# Side-chain choices in a minibinder against a TipAS domain

A phenylalanine lies within the binding site of the target, a bacterial TipAS antibiotic-recognition domain-containing protein, where the second and third helices of an 87-residue minibinder both reach it. Around it is a largely helical, nonpolar surface with several charged side chains and two short stretches of loop.

Target sequence: MFEKHYTPEQLQQLKARREALGEEAIRQVEAEWPQLIARVRAEMDQGTDPTIEPVRSLAMRWRELLKAFTGGDPGIEGALNATHQQEPEVAAKHGLDPSLFAYIGKAMASLEQQA

Starting binder sequence: SEEELRREVERLFREFRSQIFREGRLAERARAQGNPVAEIAARMLMVFIEILIGVISRKPLEEQIELSRRYIPRIESWTRSIEEALS

In silico complex, binder last:
């Protein structure tokens, strides 16, 4: 097993570089949300089976955008993922139509079954 | 000091709550314009901010500050994309 040892200054430089690259990627991802929502909504409105293409690809992208938004922060990523399946009261509190969440949540769940 | 950390956390959580109200107004504007995509995006963001507050509030104070400062710009970027979709 390899152990890598960096000076405190090297660790700070590596962290800063990772954060800068991550922040730019996060900005690009966050600009994508309305387009992704529109595509998912269009498939839902057409009655497309959420467990097959093209919805499977949309679900993979949806999961990627959630992961980018959380940056891998422990607990936060899990809580946001669970919202699609477990937090109807929070969605209702803010007037969010649960049908879209149920649709994309079903699609994301199917990815785990066929992976 | 711990008291300074608590005051900063309180300021950051007020910012999160202010953002929830802003997104609610944006959702209503999107609805009035007949734009369901923008409305959904804004309401999703309201939900995510609520969840963030819940998770972040359980962390040690310094981590609450770090995480809050990390997510506020991400929320602003999402808000800008919704505003652009409405223009």
């Amino acid at each position: 097993m390899f152990e890598k040892h960096y000076t405190p200054e090297q660790l700070q430089q590596l962290k800063a570089r990772r954060e800068a690259l991550g922040e730019e990627a996060i900005r690009q991802v966050e600009a994508e949300w309305p387009q992704l929502i529109a595509r998912v909504r269009a498939e839902m409105d057409q009655g497309t089976d959420p467990t097959i293409e093209p919805v499977r690809s949309l679900a993979m992208r949806w999961r990627e955008l959630l992961k980018a938004f959380t940056g891998g922060d422990p607990g936060i990523e899990g809580a946001l993922n669970a919202t699609h399946q477990q937090e109807p009261e929070v969605a209702a509190k803010h007037g969010l139509d649960p049908s879209l969440f149920a649709y994309i949540g079903k699609a994301m769940a199917s990815l785990e079954q066929q992976a | 000091s711990e008291e300074e950390l608590r005051r900063e956390v309180e300021r950051l959580f007020r910012e999160f709550r202010s953002q929830i109200f802003r997104e609610g107004r944006l959702a209503e504007r999107a609805r009035a314009q007949g734009n369901p995509v923008a409305e959904i995006a804004a309401r999703m963001l309201m939900v995510f901010i609520e969840i963030l507050i819940g998770v972040i509030s359980r962390k040690p104070l310094e981590e609450q500050i770090e995480l809050s400062r990390r997510y506020i710009p991400r929320i602003e970027s999402w808000t800008r994309s919704i505003e652009e979709a409405l223009s």

All structures and binding outcomes here are computational estimates, and none has been measured. Mutations always refer to the binder. Each mutant is built on the current lead, the best design so far, which at first is the starting binder.

1. In R43K+I75V, the helix 2 arginine being replaced hydrogen-bonds to the backbone of target H94 and rests against target G95 and L96, while I75 on helix 3 only grazes target F69. If this pair is engineered into the binder, the target is predicted to find it a looser partner. K43 keeps the packing but moves its hydrogen bond to the backbone of target G95, and V75 remains marginal. The altered bond may matter, but the effects of the two mutations cannot be separated.

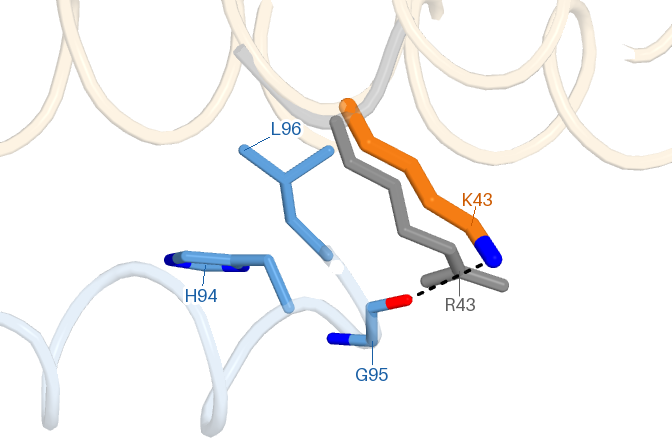
Binder R43K beside target H94, G95 and L96, with the old side chain gray, the new one orange and the target's residues blue. Throughout, dashed lines are the polar contacts of just the one model drawn; the description keeps to bonds found in a majority of the models.

2. F48V+E50Y alters two helix 2 residues: F48 contacts target L66, L80 and H84, and E50 touches target V90 and forms a salt bridge with target K93. When binding is assessed, the mutant is predicted to bind less strongly than the current lead. V48 meets target F69 and L80, while Y50 lies against target V90 and H94. Reduced nonpolar bulk and the missing charge pair are both plausible causes.

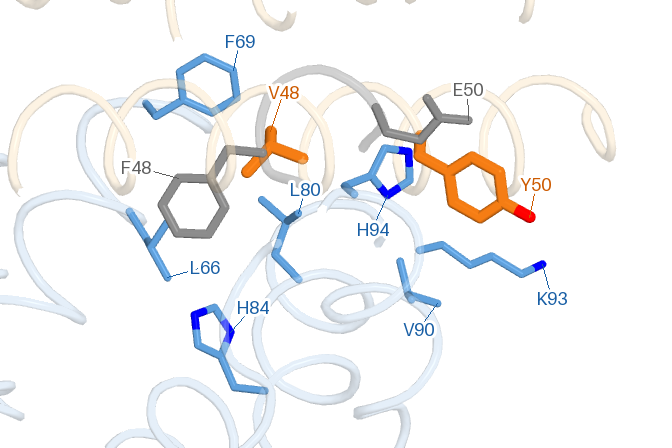
Binder F48V+E50Y among target L66, F69, L80, H84, V90, K93 and H94.

3. L67F+R70L replaces a helix 3 leucine that touches target I76 and an arginine that pairs with target D73. When these mutations are introduced into the current lead, predicted binding declines. Both new side chains contact the target's N-terminal region, F67 at Y6 and L11, and L70 at L14. This nonpolar packing apparently does not repay the loss of the original contact and salt bridge.

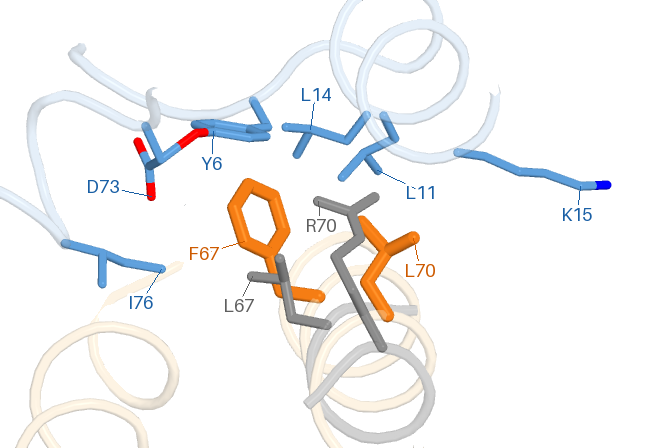
Binder L67F+R70L with target Y6, L11, L14, D73 and I76.

4. I51L exchanges isomers on helix 2, where I51 sits against target A79 and L80. Owing to this mutation, the modelled complex weakens. L51 keeps target L80 but trades A79 for T83. Farther along the helix, binder V37 loses target I37, and binder I40 loses target R41 and L100. Since side-chain volume is unchanged, the different branching probably disturbs how the helix sits.

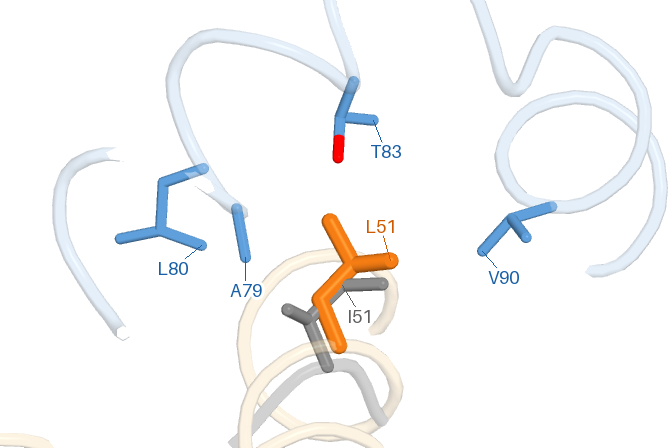
Binder I51L near target A79, L80, T83 and V90.

5. In V37N+R58K, both on helix 2, the valine contacts target P34, I37 and A38, whereas the arginine has no lasting contact with the target. With these mutations in the binder, the target is expected to find it a tighter partner. N37 preserves the packing and adds a hydrogen bond to target R41, while K58 stays out of the interface. A small amide beside a charged group is the likelier source of the gain, although it is not tested alone. This mutant becomes the current lead.

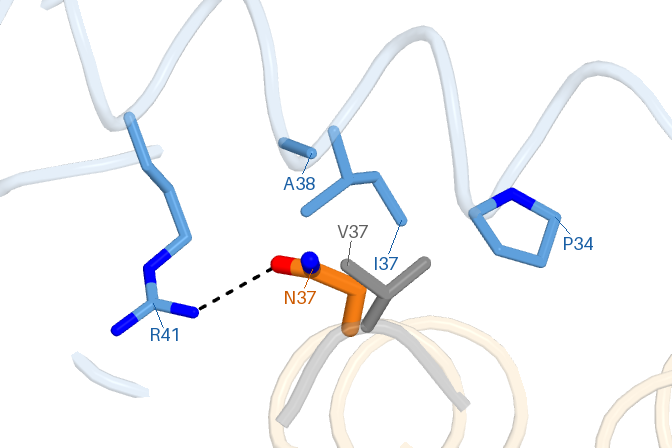
Binder V37N with target P34, I37, A38 and R41, the old binder superimposed on the new pose.

6. R43T shortens the side chain that bonds to the backbone of target H94 and lies along target G95 and L96. Assessed against the target, this mutant is predicted to bind far less strongly than the current lead. No reliable bound arrangement emerges, so the contacts of T43 are unknown. A short, branched side chain presumably cannot span the distance to the target backbone.

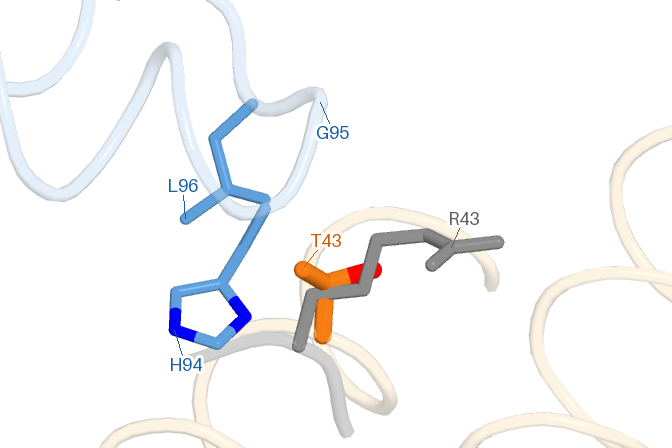
The binder's R43T site with target H94, G95 and L96.

7. R43A+E76K removes the same arginine from target H94, G95 and L96 and reverses the charge of a helix 3 residue with no stable target contact. When the pair enters the current lead, predicted binding declines sharply. The binder again cannot be placed with confidence. Alanine has neither reach nor a side-chain hydrogen-bond donor, which fits the threonine result, though E76K may contribute.

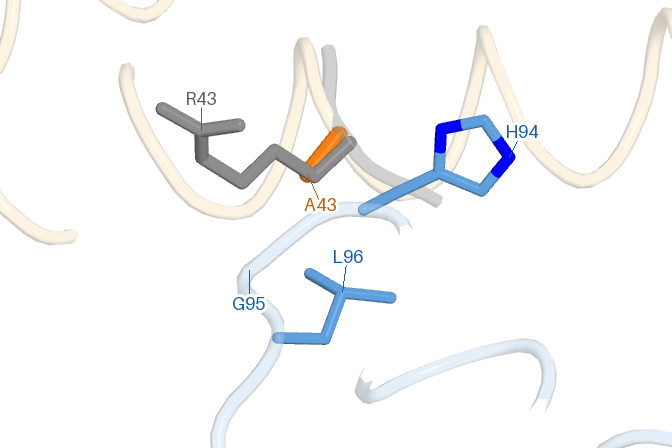
The binder's R43A site with target H94, G95 and L96.

8. I40L changes a helix 2 residue nestled against target I37, R41 and L96. As a result of the mutation, the complex is predicted to weaken. L40 keeps target I37 and L96 but exchanges R41 for L100. Binder Y71 also loses its hydrogen bond to target D73, and binder S81 its contact with target E30. Isoleucine's shape seems to suit this spot in a way that hydrophobicity alone does not.

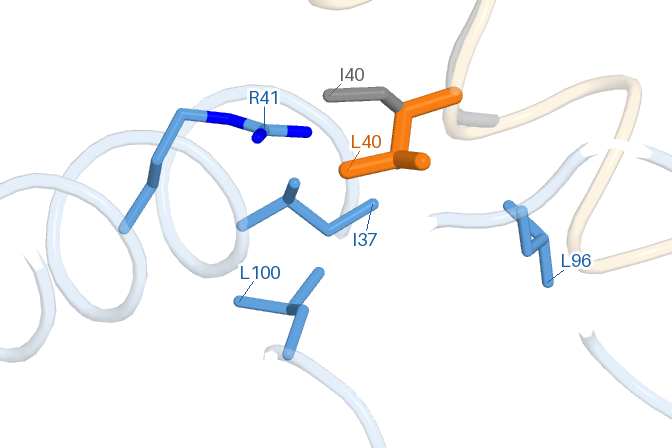
Binder I40L with target I37, R41, L96 and L100, the old binder superimposed on the new pose.

9. I40M+F48M puts flexible side chains where I40 touches target I37, R41 and L96, and F48 touches target L66 and L80. If both are built into the binder, the target is expected to find it a looser partner. M40 loses target R41, although M48 adds target F69 and binder L67 gains target I76. Methionine may pay more to become ordered on binding, so added contacts need not mean a better fit.

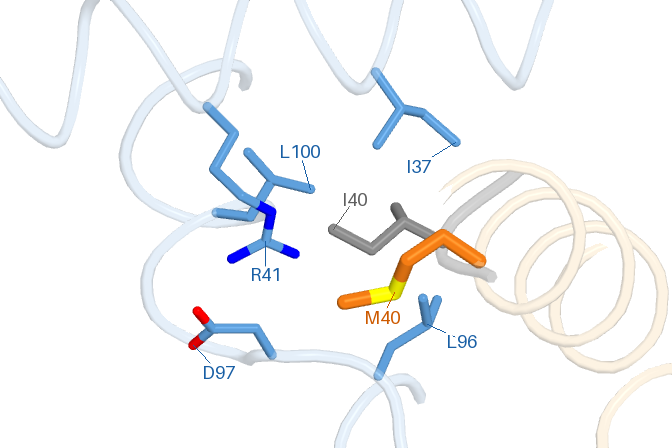
Binder I40M beside target I37, R41, L96, D97 and L100.

10. R43W+I72Y substitutes aromatic rings for the arginine at target H94, G95 and L96 and for a helix 3 isoleucine outside the interface. On assessment, the mutant is computed to bind far less strongly than the current lead. W43 contacts target V90, A91, H94, L96 and F101 but lacks the backbone hydrogen bond. The binder shifts, making fresh contacts while its I40, M46 and V47 leave target R41, H94 and V90, respectively. The bulky indole probably displaces helix 2, though I72Y cannot be excluded.

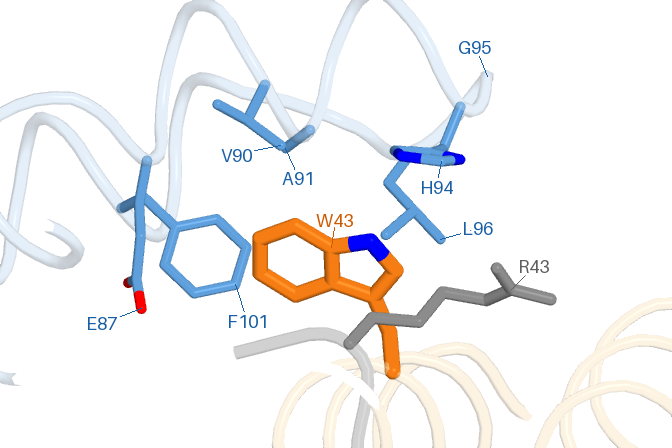
Binder R43W among target V90, A91, H94, G95, L96 and F101.

11. Q19Y+R43K combines a change on helix 1, where Q19 makes no persistent target contact, with lysine in place of the arginine that bonds to target H94. When these are introduced, predicted binding holds about steady, and the current lead is retained. Y19 stays clear of the target, and K43 touches target H94 and L96 without the hydrogen bond. A long, positive side chain may thus substitute in some settings, although lysine fares worse in mutant 1, with a different background and companion mutation.

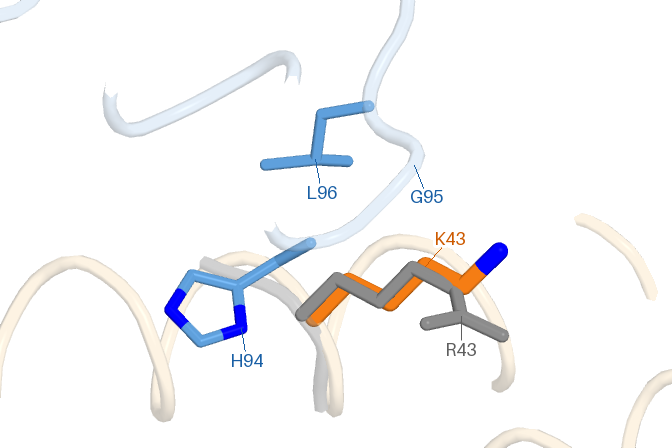
Binder R43K next to target H94, G95 and L96.

12. L52I moves the branch point of a helix 2 side chain that contacts target F69 and I76. Owing to this mutation, the modelled complex strengthens. I52 touches only target F69, but binder I51 now reaches target E87, and binder R74 forms a salt bridge with target D73. The local contacts do not explain the gain, which may come from a small adjustment of the helices. L52I joins the current lead.

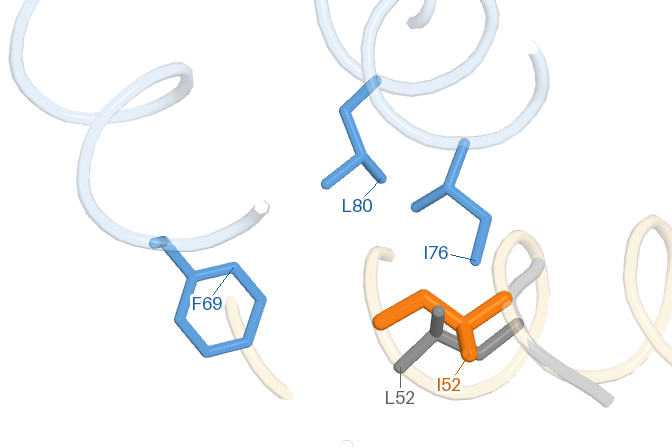
Binder L52I beside target F69, I76 and L80.

13. M44N+W78Y alters a helix 2 methionine lodged among target W33, W62 and F101, and a helix 3 tryptophan lying against target W33 and F69. If the binder carries both mutations, the target is predicted to find it a far looser partner. N44 retains only target F101, whereas Y78 keeps the tryptophan's partners. A short, polar amide suits an aromatic pocket poorly, making M44N the likelier cause, though it is not isolated.

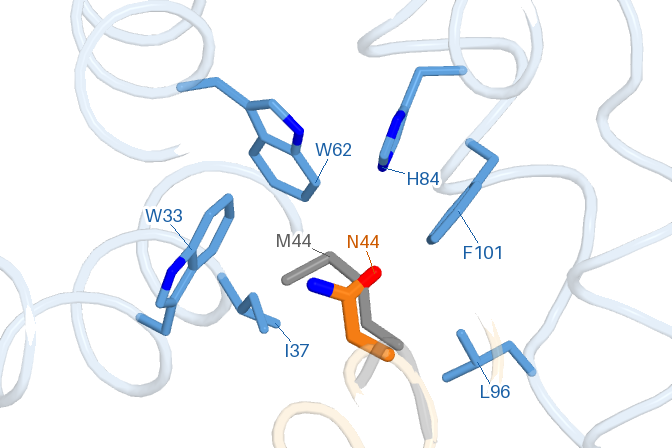
Binder M44N among target W33, I37, W62, H84, L96 and F101.

14. In S77E+W78F, the helix 3 serine hydrogen-bonds to target E30, and its neighbour contacts target W33 and F69. When binding is assessed, the mutant is predicted to bind about as strongly as the current lead, and it is not carried forward. E77 brings a like charge close to target E30, while F78 keeps both aromatic partners. Position 78 appears to tolerate a smaller ring, although opposing effects could be cancelling.

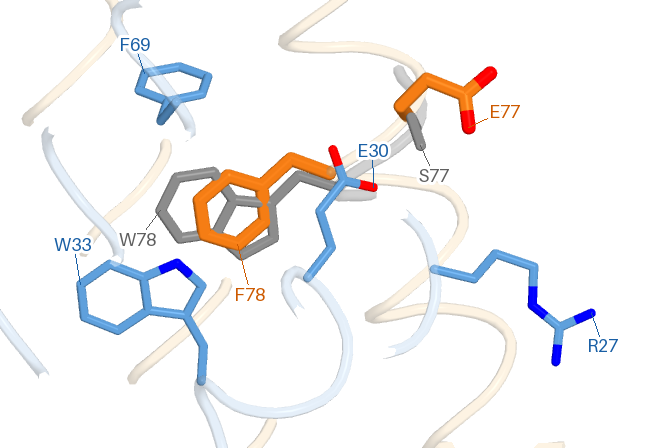
Binder S77E+W78F with target R27, E30, W33 and F69.

15. F48L+S77A removes the ring that meets target L66 and L80 and the hydroxyl that bonds to target E30. When the pair is placed in the current lead, computed binding declines. L48 touches target L66, F69 and L80, and A77 merely brushes target I26 and R27. The lost hydrogen bond may be responsible, but the result also fits a need for aromatic bulk at binder position 48, as in mutants 2 and 9.

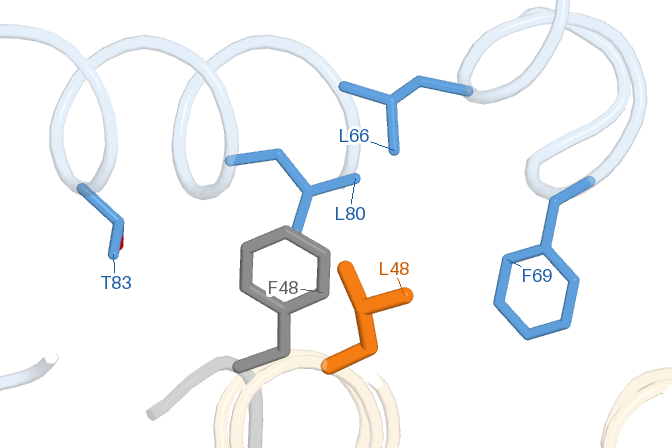
Binder F48L near target L66, F69, L80 and T83.

16. Y71I replaces a helix 3 tyrosine that lies against target F69, T70, D73 and I76 and hydrogen-bonds to D73 and the backbone of T70. Because of this mutation, the complex is expected to weaken. I71 keeps only the packing with target T70 and I76. Binder R70 and R74 lose their salt bridges to target D73, and R74 its bond to the target T70 backbone. Tyrosine's ring and hydroxyl probably organize the polar network at this loop.

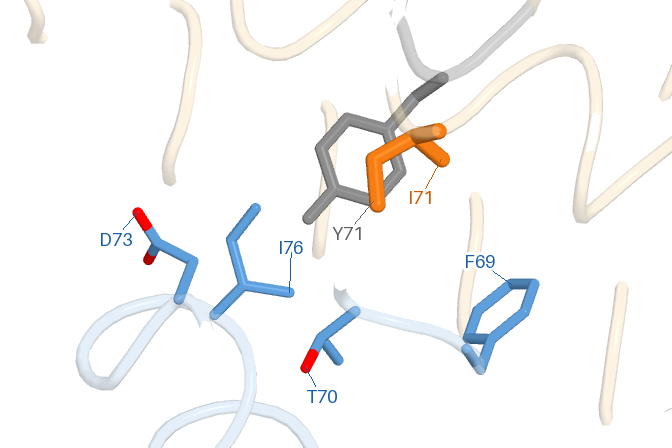
Binder Y71I beside target F69, T70, D73 and I76.

17. F48W+W78L enlarges the residue touching target L66 and L80 and shrinks the one touching target W33 and F69. If this pair is engineered into the binder, the target is predicted to find it a tighter partner. W48 spans target W33, L66, F69 and L80, while L78 still reaches W33 and F69. The indole probably fills this surface more completely, with leucine perhaps making room, but neither mutation can be credited alone. Both are kept.

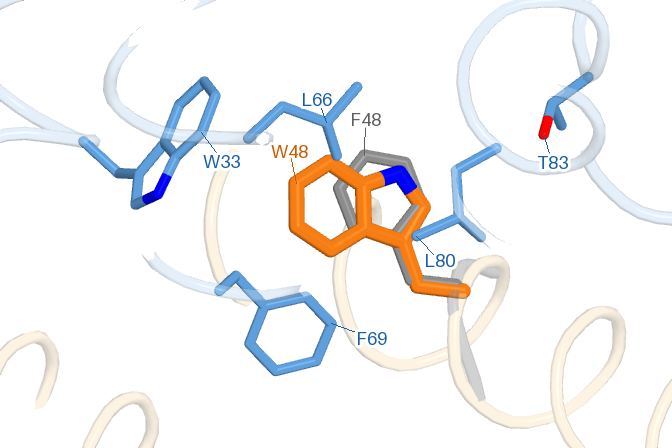
Binder F48W among target W33, L66, F69, L80 and T83.

The best design overall is mutant 17, which carries V37N+F48W+L52I+R58K+W78L. It is predicted to bind far better than the starting binder, and its interface is modelled with confidence.

Final binder sequence: SEEELRREVERLFREFRSQIFREGRLAERARAQGNPNAEIAARMLMVWIEIIIGVISKKPLEEQIELSRRYIPRIESLTRSIEEALS

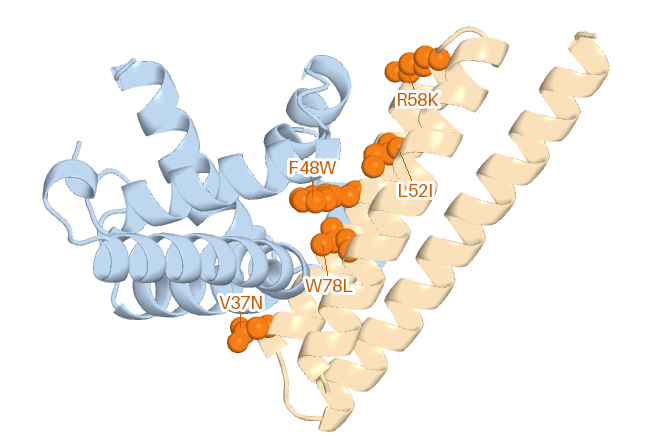
The whole final complex, with the target pale blue, the binder pale orange and side chains that differ from the start as orange spheres.

For this target, the predictions favor a closely fitted nonpolar face on binder helix 2. M44 reaches target W33, W62 and F101, and a large aromatic residue at position 48 covers target L66 and L80, doing best as tryptophan paired with leucine at 78. Isoleucine is preferred to leucine at binder positions 40, 51 and 52, so branching matters even at constant size.

Around this core, the predictions favor polar anchors on the binder: a long, positive residue at 43, preferably arginine, for the backbone near target H94, and tyrosine at 71, alongside R74, for the backbone around target T70. Evidence from paired mutations also supports binder N37 near target R41 and binder E50 near target K93. The changes to avoid, on these predictions, are short or bulky aromatic residues at 43, a short polar residue at 44, smaller nonaromatic residues at 48, and loss of the tyrosine at 71.